The target is a carrier domain-containing protein from Gammaproteobacteria.

Target sequence (its residues carry no prefix below): MNIATVVNSVIGELTDFEIDRITEQTLISDIHLVSLDYVSIQVALKKELGISIDVNKLPTANLNTIGEFYQFCREASV

Starting antibody Fv (heavy chain H: and light chain L:, each numbered sequentially): VH: QVQLQESGPGLVAPSQSLSITCTVSGFSLTSYDVNWVRQPPGKGLEWLGMIYVKGITYYNSALKSRLSISKDNSKSQVFLKMNSLHTDDTARYYCAREYWFILDYWGQGTTLTVSS VL: DIVLTQSPASLSASVGETVTITCRASGNIFNLLAWYQQKQGKSPQLLVYYASNLEDGVPSRFSGSGSGTQYSLKINSLQPEDFGSYYCQHILQPPYTFGGGTKLEIK

Predicted complex (target, then binder):
Amino acid sequence: MNIATVVNSVIGELTDFEIDRITEQTLISDIHLVSLDYVSIQVALKKELGISIDVNKLPTANLNTIGEFYQFCREASV
Amino acid sequence: QVQLQESGPGLVAPSQSLSITCTVSGFSLTSYDVNWVRQPPGKGLEWLGMIYVKGITYYNSALKSRLSISKDNSKSQVFLKMNSLHTDDTARYYCAREYWFILDYWGQGTTLTVSS
Amino acid sequence: DIVLTQSPASLSASVGETVTITCRASGNIFNLLAWYQQKQGKSPQLLVYYASNLEDGVPSRFSGSGSGTQYSLKINSLQPEDFGSYYCQHILQPPYTFGGGTKLEIK
């Protein structure tokens, strides 16, 4: 199971967004996540992959696309 | 340079409707959400609502039946409409840019007075 | 809706003093809290985001802390330019309610 699979599964559980349409170029703003959704993603990444992302770093990470969010998660794993 | 500027009617009679325009520059409404906040004279801040980049809106629970937020991306404008005004709606009205749920840039605000 | 209870409602202090303003949430907000400063006659300005991160340009004498339902803004060594009003806001999910505010008057 990889980062994109875990993240997209949470998005599909918490939003109406069609996860089959998500590509790395999909804008984060199009998914309409609220802060609580990012907390849920943080929990899921920790549970499924042992990855601890820091929600407090989101404003300074300059993230626009979901692909960039996946990379943010990958960088947290190292 | 990020700027937001509100413009509205200034004075409105009770039972009428309010329309305030937020004109933005230095950023695109296709990339950032916008929130509306008001402040009655001598009182605190009250969150009114917001519009997401793709047009989904959320409103203050107590005011939801009277509020409508919309935007025109090509004109860089966000609109606040409030129906059925009463004197308690007298306040300074702000629009603010939201980035990662934080209101990082605010307009100067525009004052609405509701008086007969 | 999350209710934020801010205290004190008003406060007088002298230049050089240290003050603490508190914000209590009606439920866990997971450090998703912002603090704003509003100087008299001006728009609010962001001071602290996500409970403890200082916005760029904010003096280091400001600090935010807290977790769960209890949050604080601390201002060390008050300066004349610090007077005004301070507001907390939760950013968990809409509606994004504000605390009632704290008016800080400097003697």

All the structures and binding effects described here are computed, and none has been measured.

What does H:Y52W do in CDR-H2?

Prediction: The mutant ranks better than the starting design. H:Tyr52 rests against His32 in a target loop, and H:Trp52 keeps that partner. The larger indole probably covers the histidine ring more fully. The mutant becomes the incumbent, the design that the next change builds on and is compared with.

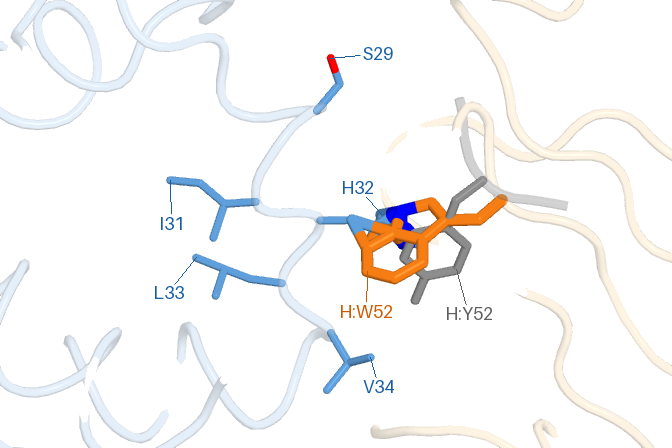
H:Y52W beside target Ser29 and Ile31 to Val34, with the old side chain in gray, the new one in orange and target residues in blue. Here and below, any dashes link polar atoms that lie close in one sampled model; a bond that most other predictions lack is treated as absent in the text.

What happens with L:L32F in CDR-L1?

Prediction: Affinity is predicted to be higher. L:Leu32 reaches only Ser35, whereas L:Phe32 also meets Val39 and Val55, and nearby L:Phe30 picks up Leu36. The ring appears to bridge nonpolar patches on separate helical stretches of the target. This change is carried forward.

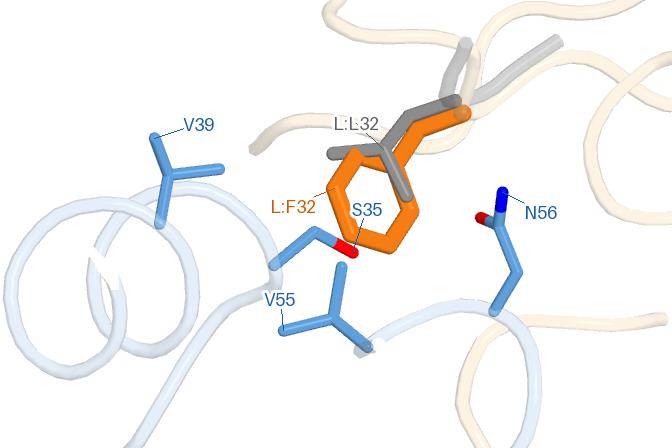
L:L32F with target Ser35, Val39, Val55 and Asn56.

How does H:D33P + L:F30L fare, with a change in each chain's first CDR?

Prediction: The pair is expected to help. Neither H:Asp33 nor H:Pro33 makes lasting contact with the target, and L:Leu30 keeps Val39 while giving up the phenylalanine's contact with Leu36. Elsewhere, H:Trp52 gains Leu33 but loses a hydrogen bond to the Ser29 backbone, and H:Phe101 shifts from Leu33 and Val34 toward Val55.

These exchanges offer no obvious explanation. Proline may stiffen its loop, or removing a charge may matter, but neither change can be credited alone. Both join the incumbent.

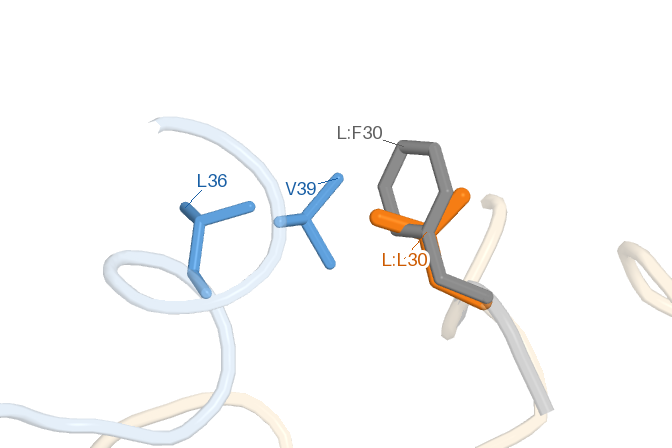
L:F30L with target Leu36 and Val39.

What about L:F32V in CDR-L1?

Prediction: This mutant ranks far worse. L:Phe32 spans Ser35, Val39 and Val55, but with valine the complex cannot be modelled reliably, so there are no new contacts to interpret. Taken with the earlier leucine, the result suggests that this position needs reach, which a short, branched side chain lacks. The phenylalanine stays.

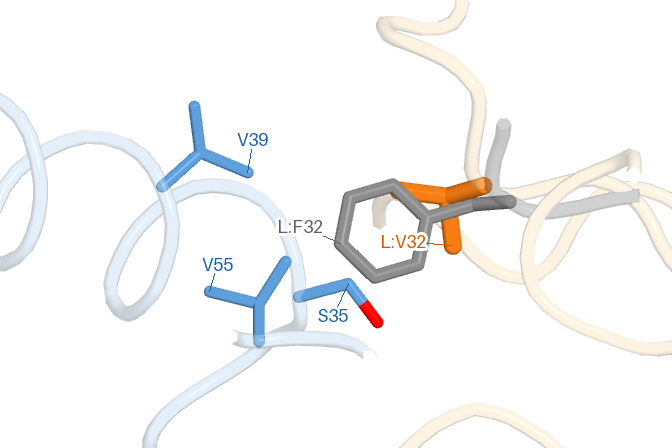
L:F32V with target Ser35, Val39 and Val55.

What is the effect of L:L92S in CDR-L3?

Prediction: Serine is expected to hurt. Like L:Leu92, L:Ser92 forms backbone-to-backbone hydrogen bonds with Ser35 and Leu36 and touches Leu36. Over at His32, H:Tyr58 gains a hydrogen bond as H:Lys54 loses contact. Since the backbone bonds survive, the likely cost is that a small polar side chain covers Leu36 less well than leucine does. The incumbent stands.

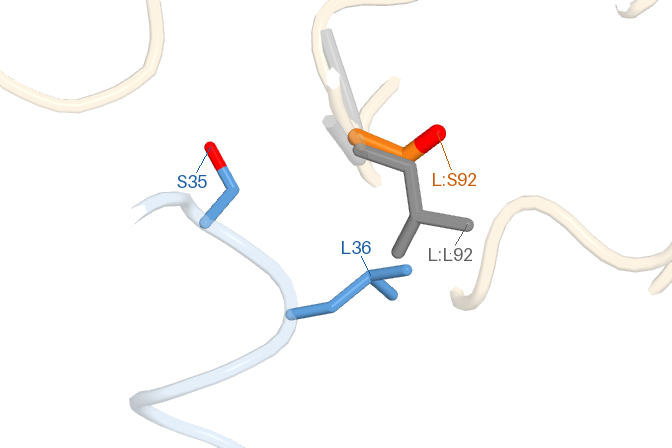
L:L92S with target Ser35 and Leu36.

Where does L:Y49K + L:Y50I, at the boundary of the framework and CDR-L2, leave the design?

Prediction: It has lower predicted affinity. Framework residue L:Tyr49 lies against Pro59, while L:Lys49 only grazes Thr60. L:Ile50 keeps the tyrosine's contact with Asn56 but trades Val55 for Pro59, and H:Phe101 loses Val55 and Leu58. Flat aromatic rings may suit this helical face better, though the two changes share the result. Both are dropped.

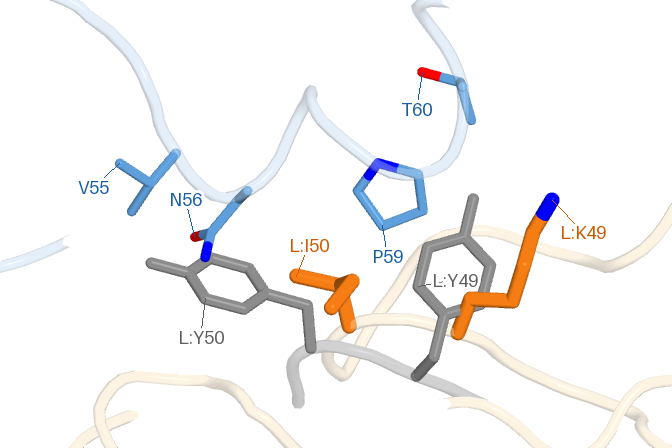
L:Y49K + L:Y50I with target Val55, Asn56, Pro59 and Thr60.

What comes of H:F101G + L:L30V, in CDR-H3 and CDR-L1?

Prediction: The ranking is about the same. H:Phe101 touches Ser35, Tyr38, Val55, Leu58 and Pro59, and H:Gly101 holds on to none of them. L:Val30 meets Val39 just as leucine does. H:Ile102 and L:Tyr50 move onto Pro59 and H:Trp52 gains Val34, which may offset the missing ring. A well-connected residue can evidently be dispensable, at least in this pairing. The incumbent is kept.

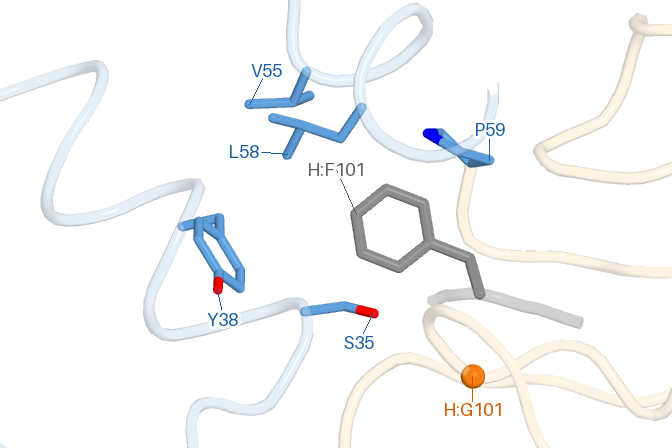
H:F101G with target Ser35, Tyr38, Val55, Leu58 and Pro59.

How does the interface respond to H:W100L in CDR-H3?

Prediction: Computed affinity is much lower. H:Trp100 fits among Ile28, Tyr38, Leu58, Pro59 and Leu63, a largely hydrophobic cluster. H:Leu100 retains Tyr38, Leu58 and Pro59 but no longer reaches Ile28 or Leu63. Being nonpolar seems insufficient here, and the site probably needs the breadth of the indole. Tryptophan remains.

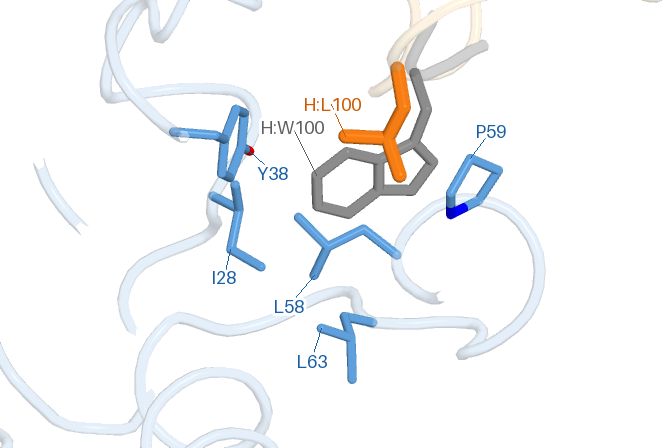
H:W100L with target Ile28, Tyr38, Leu58, Pro59 and Leu63.

What does H:V53H + L:N53E bring to the two second CDRs?

Prediction: Expected affinity is essentially unchanged. H:His53 keeps the valine's contact with Ser29 and adds a hydrogen bond to its backbone. L:Asn53 bonds to the backbone of Asn56, and L:Glu53 both bonds to and rests against that residue. Polar groups give up bonds to water when they bind, which may explain why the extra bonding brings no net gain. Neither change is adopted.

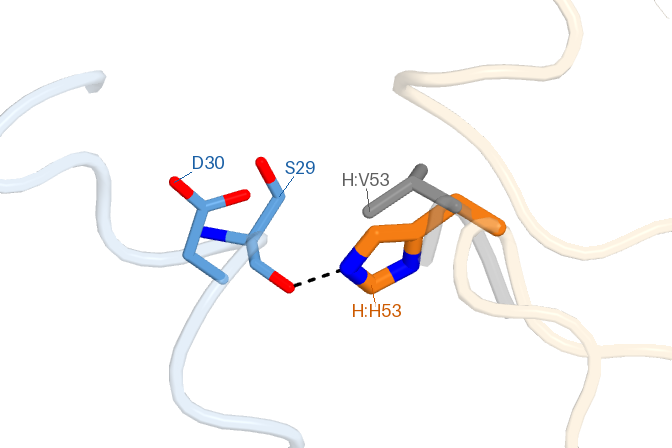
H:V53H with target Ser29 and Asp30.

And H:Y99F + H:W100K, side by side in CDR-H3?

Prediction: Together they are expected to hurt a great deal. H:Tyr99 only brushes Pro59 and Asn62, and H:Phe99 only Pro59. H:Lys100 keeps Pro59 but loses the tryptophan's hold on Ile28, Tyr38, Leu58 and Leu63. Given the leucine result, the lysine is the likelier cause, as a slim, charged chain is a poor filler for a hydrophobic site. The incumbent holds.

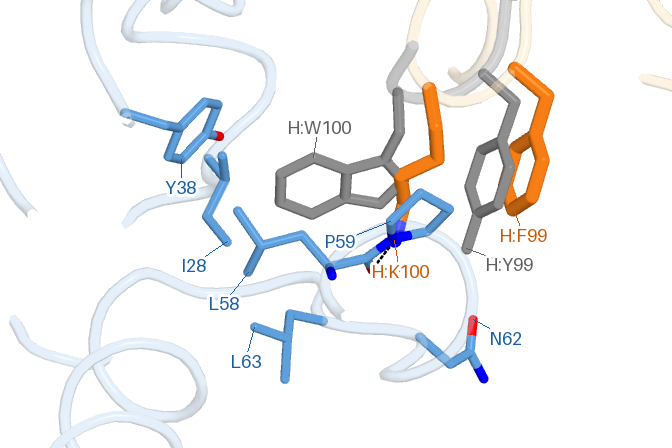
H:Y99F + H:W100K with target Ile28, Tyr38, Leu58, Pro59, Asn62 and Leu63.

What follows from H:P33D + L:Q93R, which restores the CDR-H1 aspartate and alters CDR-L3?

Prediction: The mutant ranks much worse. H:Asp33, like the proline, has no stable target contact, and L:Arg93 touches Val34 as glutamine does. H:Trp52 gains Val34 while H:Lys54 loses His32. These small shifts do not account for so large a drop. Losing the proline, placing a charge beside Val34, or both could be responsible, and the pair is discarded.

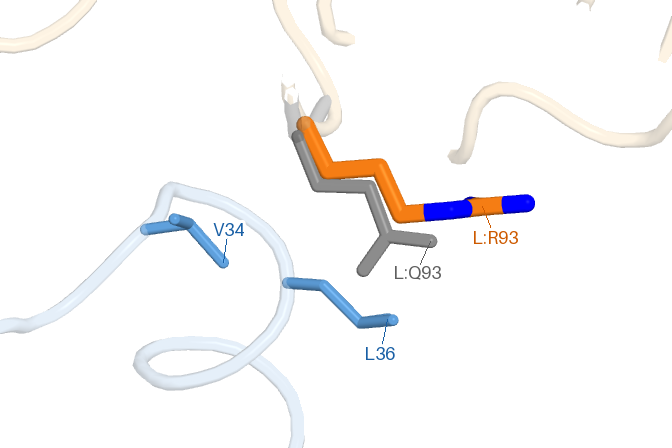
L:Q93R with target Val34 and Leu36.

What does the framework change L:Y49R do?

Prediction: Predicted affinity falls sharply. L:Tyr49 sits against Pro59, but L:Arg49 hardly reaches it. CDR-H3 also shifts: H:Tyr99 gains a hydrogen bond to the Pro59 backbone, H:Trp100 loses Ile28, and H:Phe101 trades Val55 for Leu33 and Val34. Aromatic rings pair well with proline, and both this mutant and the earlier one with lysine suggest that a flexible, positive side chain is a poor substitute. Tyrosine is retained.

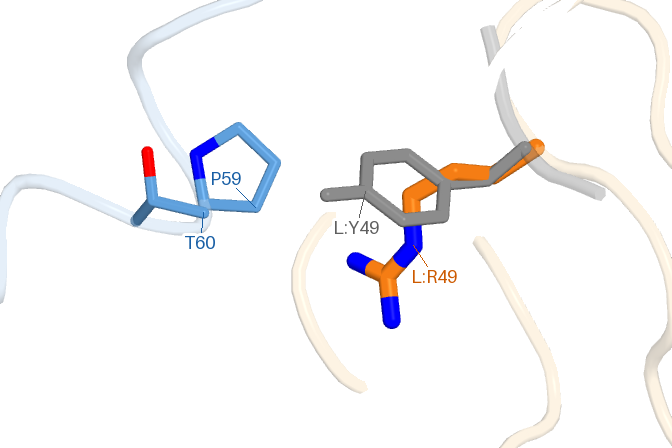
L:Y49R with target Pro59 and Thr60.

How does H:K54R + H:Y99K, in CDR-H2 and CDR-H3, compare?

Prediction: It ranks roughly level with the incumbent. H:Lys54 forms a salt bridge with Asp30 and touches His32. H:Arg54 instead bonds to the Asp30 backbone and lies against Asp30 and Phe17, so one set of interactions may simply replace another. H:Lys99 skims Pro59, giving up little of the tyrosine's already faint contact. Neither change is taken forward.

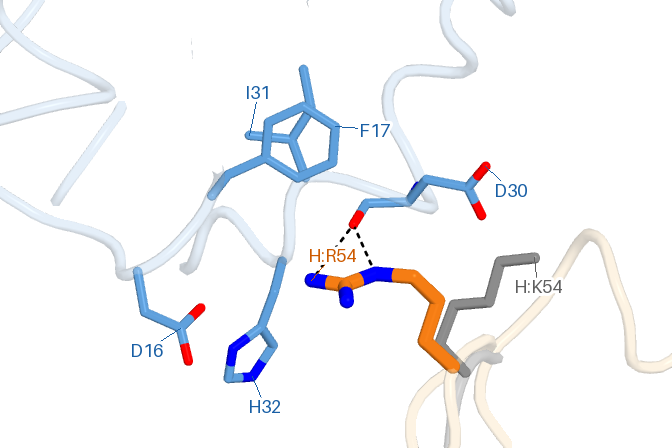
H:K54R with target Asp16, Phe17, Asp30, Ile31 and His32.

What happens with H:I56P + H:E98Q, in the same two loops?

Prediction: Modelled affinity is higher. H:Pro56 touches His32 as isoleucine does, and neither H:Glu98 nor H:Gln98 engages the target steadily. Around them, H:Lys54 gains a backbone hydrogen bond to His32, H:Trp52 gains Val34 and H:Ile102 gains Pro59, while H:Phe101 lets go of Ser35, Tyr38 and Val55.

Proline may shape CDR-H2 to fit the His32 loop, and removing a negative charge may suit this acidic target, but the two effects cannot be separated. This mutant is the new incumbent.

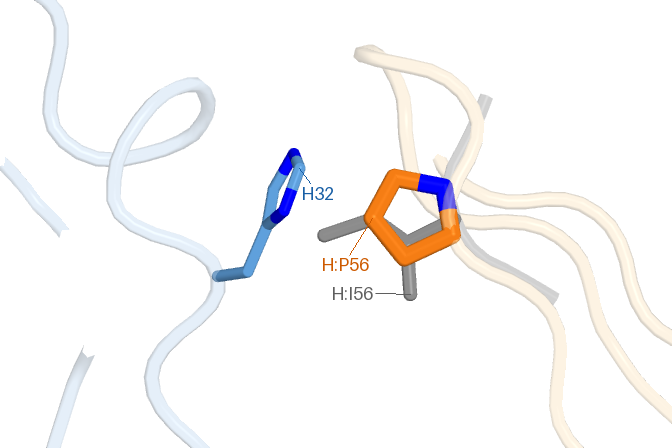
H:I56P with target His32.

What is the result of L:L30F + L:L92Y, in CDR-L1 and CDR-L3?

Prediction: The pair ranks far worse. L:Phe30 meets Val39 as leucine does, and L:Tyr92 preserves both the backbone bonds to Ser35 and Leu36 and the side-chain contact with Leu36. L:Gln93 loses Val34, while H:Phe101 and L:Phe32 gain Val55. The contacts leave the size of the drop unexplained, although two larger rings could crowd this area. Both leucines stay.

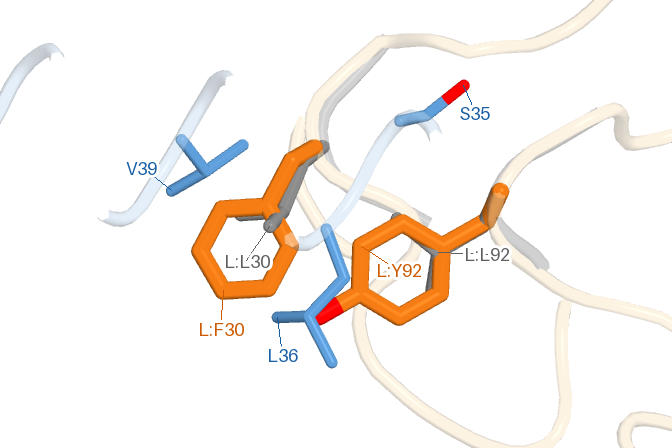
L:L30F + L:L92Y with target Ser35, Leu36 and Val39.

The best design overall carries H:D33P + H:Y52W + H:I56P + H:E98Q + L:F30L + L:L32F. It ranks far better than the start, and its interface is modelled with confidence.

Final sequence: VH: QVQLQESGPGLVAPSQSLSITCTVSGFSLTSYPVNWVRQPPGKGLEWLGMIWVKGPTYYNSALKSRLSISKDNSKSQVFLKMNSLHTDDTARYYCARQYWFILDYWGQGTTLTVSS VL: DIVLTQSPASLSASVGETVTITCRASGNILNFLAWYQQKQGKSPQLLVYYASNLEDGVPSRFSGSGSGTQYSLKINSLQPEDFGSYYCQHILQPPYTFGGGTKLEIK

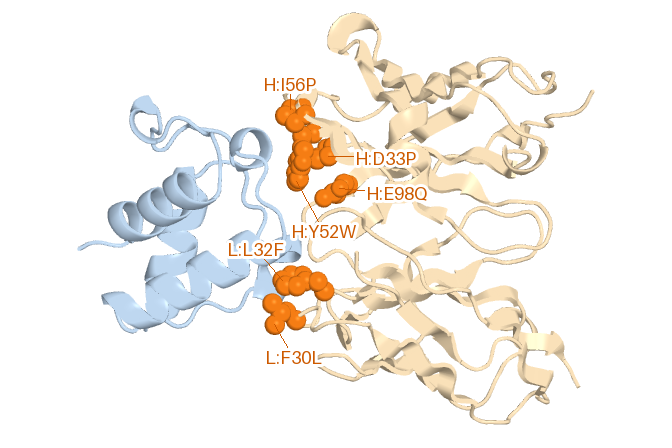
The whole final complex, with the target in pale blue, the binder in pale orange and side chains that differ from the start as orange spheres.

So what does this target want from a binder? The predictions favor aromatic side chains at a few key positions. H:Trp100 fills the cluster of Ile28, Tyr38, Leu58, Pro59 and Leu63, L:Phe32 covers Ser35 and Val39, L:Tyr49 lies against Pro59, and H:Trp52 meets His32 and Val34. Leucine is favored at L:92, where the backbone bonds to Ser35 and Leu36 while the side chain covers Leu36.

The predictions also favor H:Pro33 with L:Leu30, and H:Pro56 with H:Gln98, though only as pairs. There appears to be more freedom at H:53, H:99, H:101 and L:53, and either lysine or arginine can face Asp30 from H:54, again judging from paired changes. They argue against shrinking H:Trp100 or L:Phe32, putting a positive charge at L:49 or H:100, and replacing L:Leu92 with serine or, alongside L:Phe30, with tyrosine.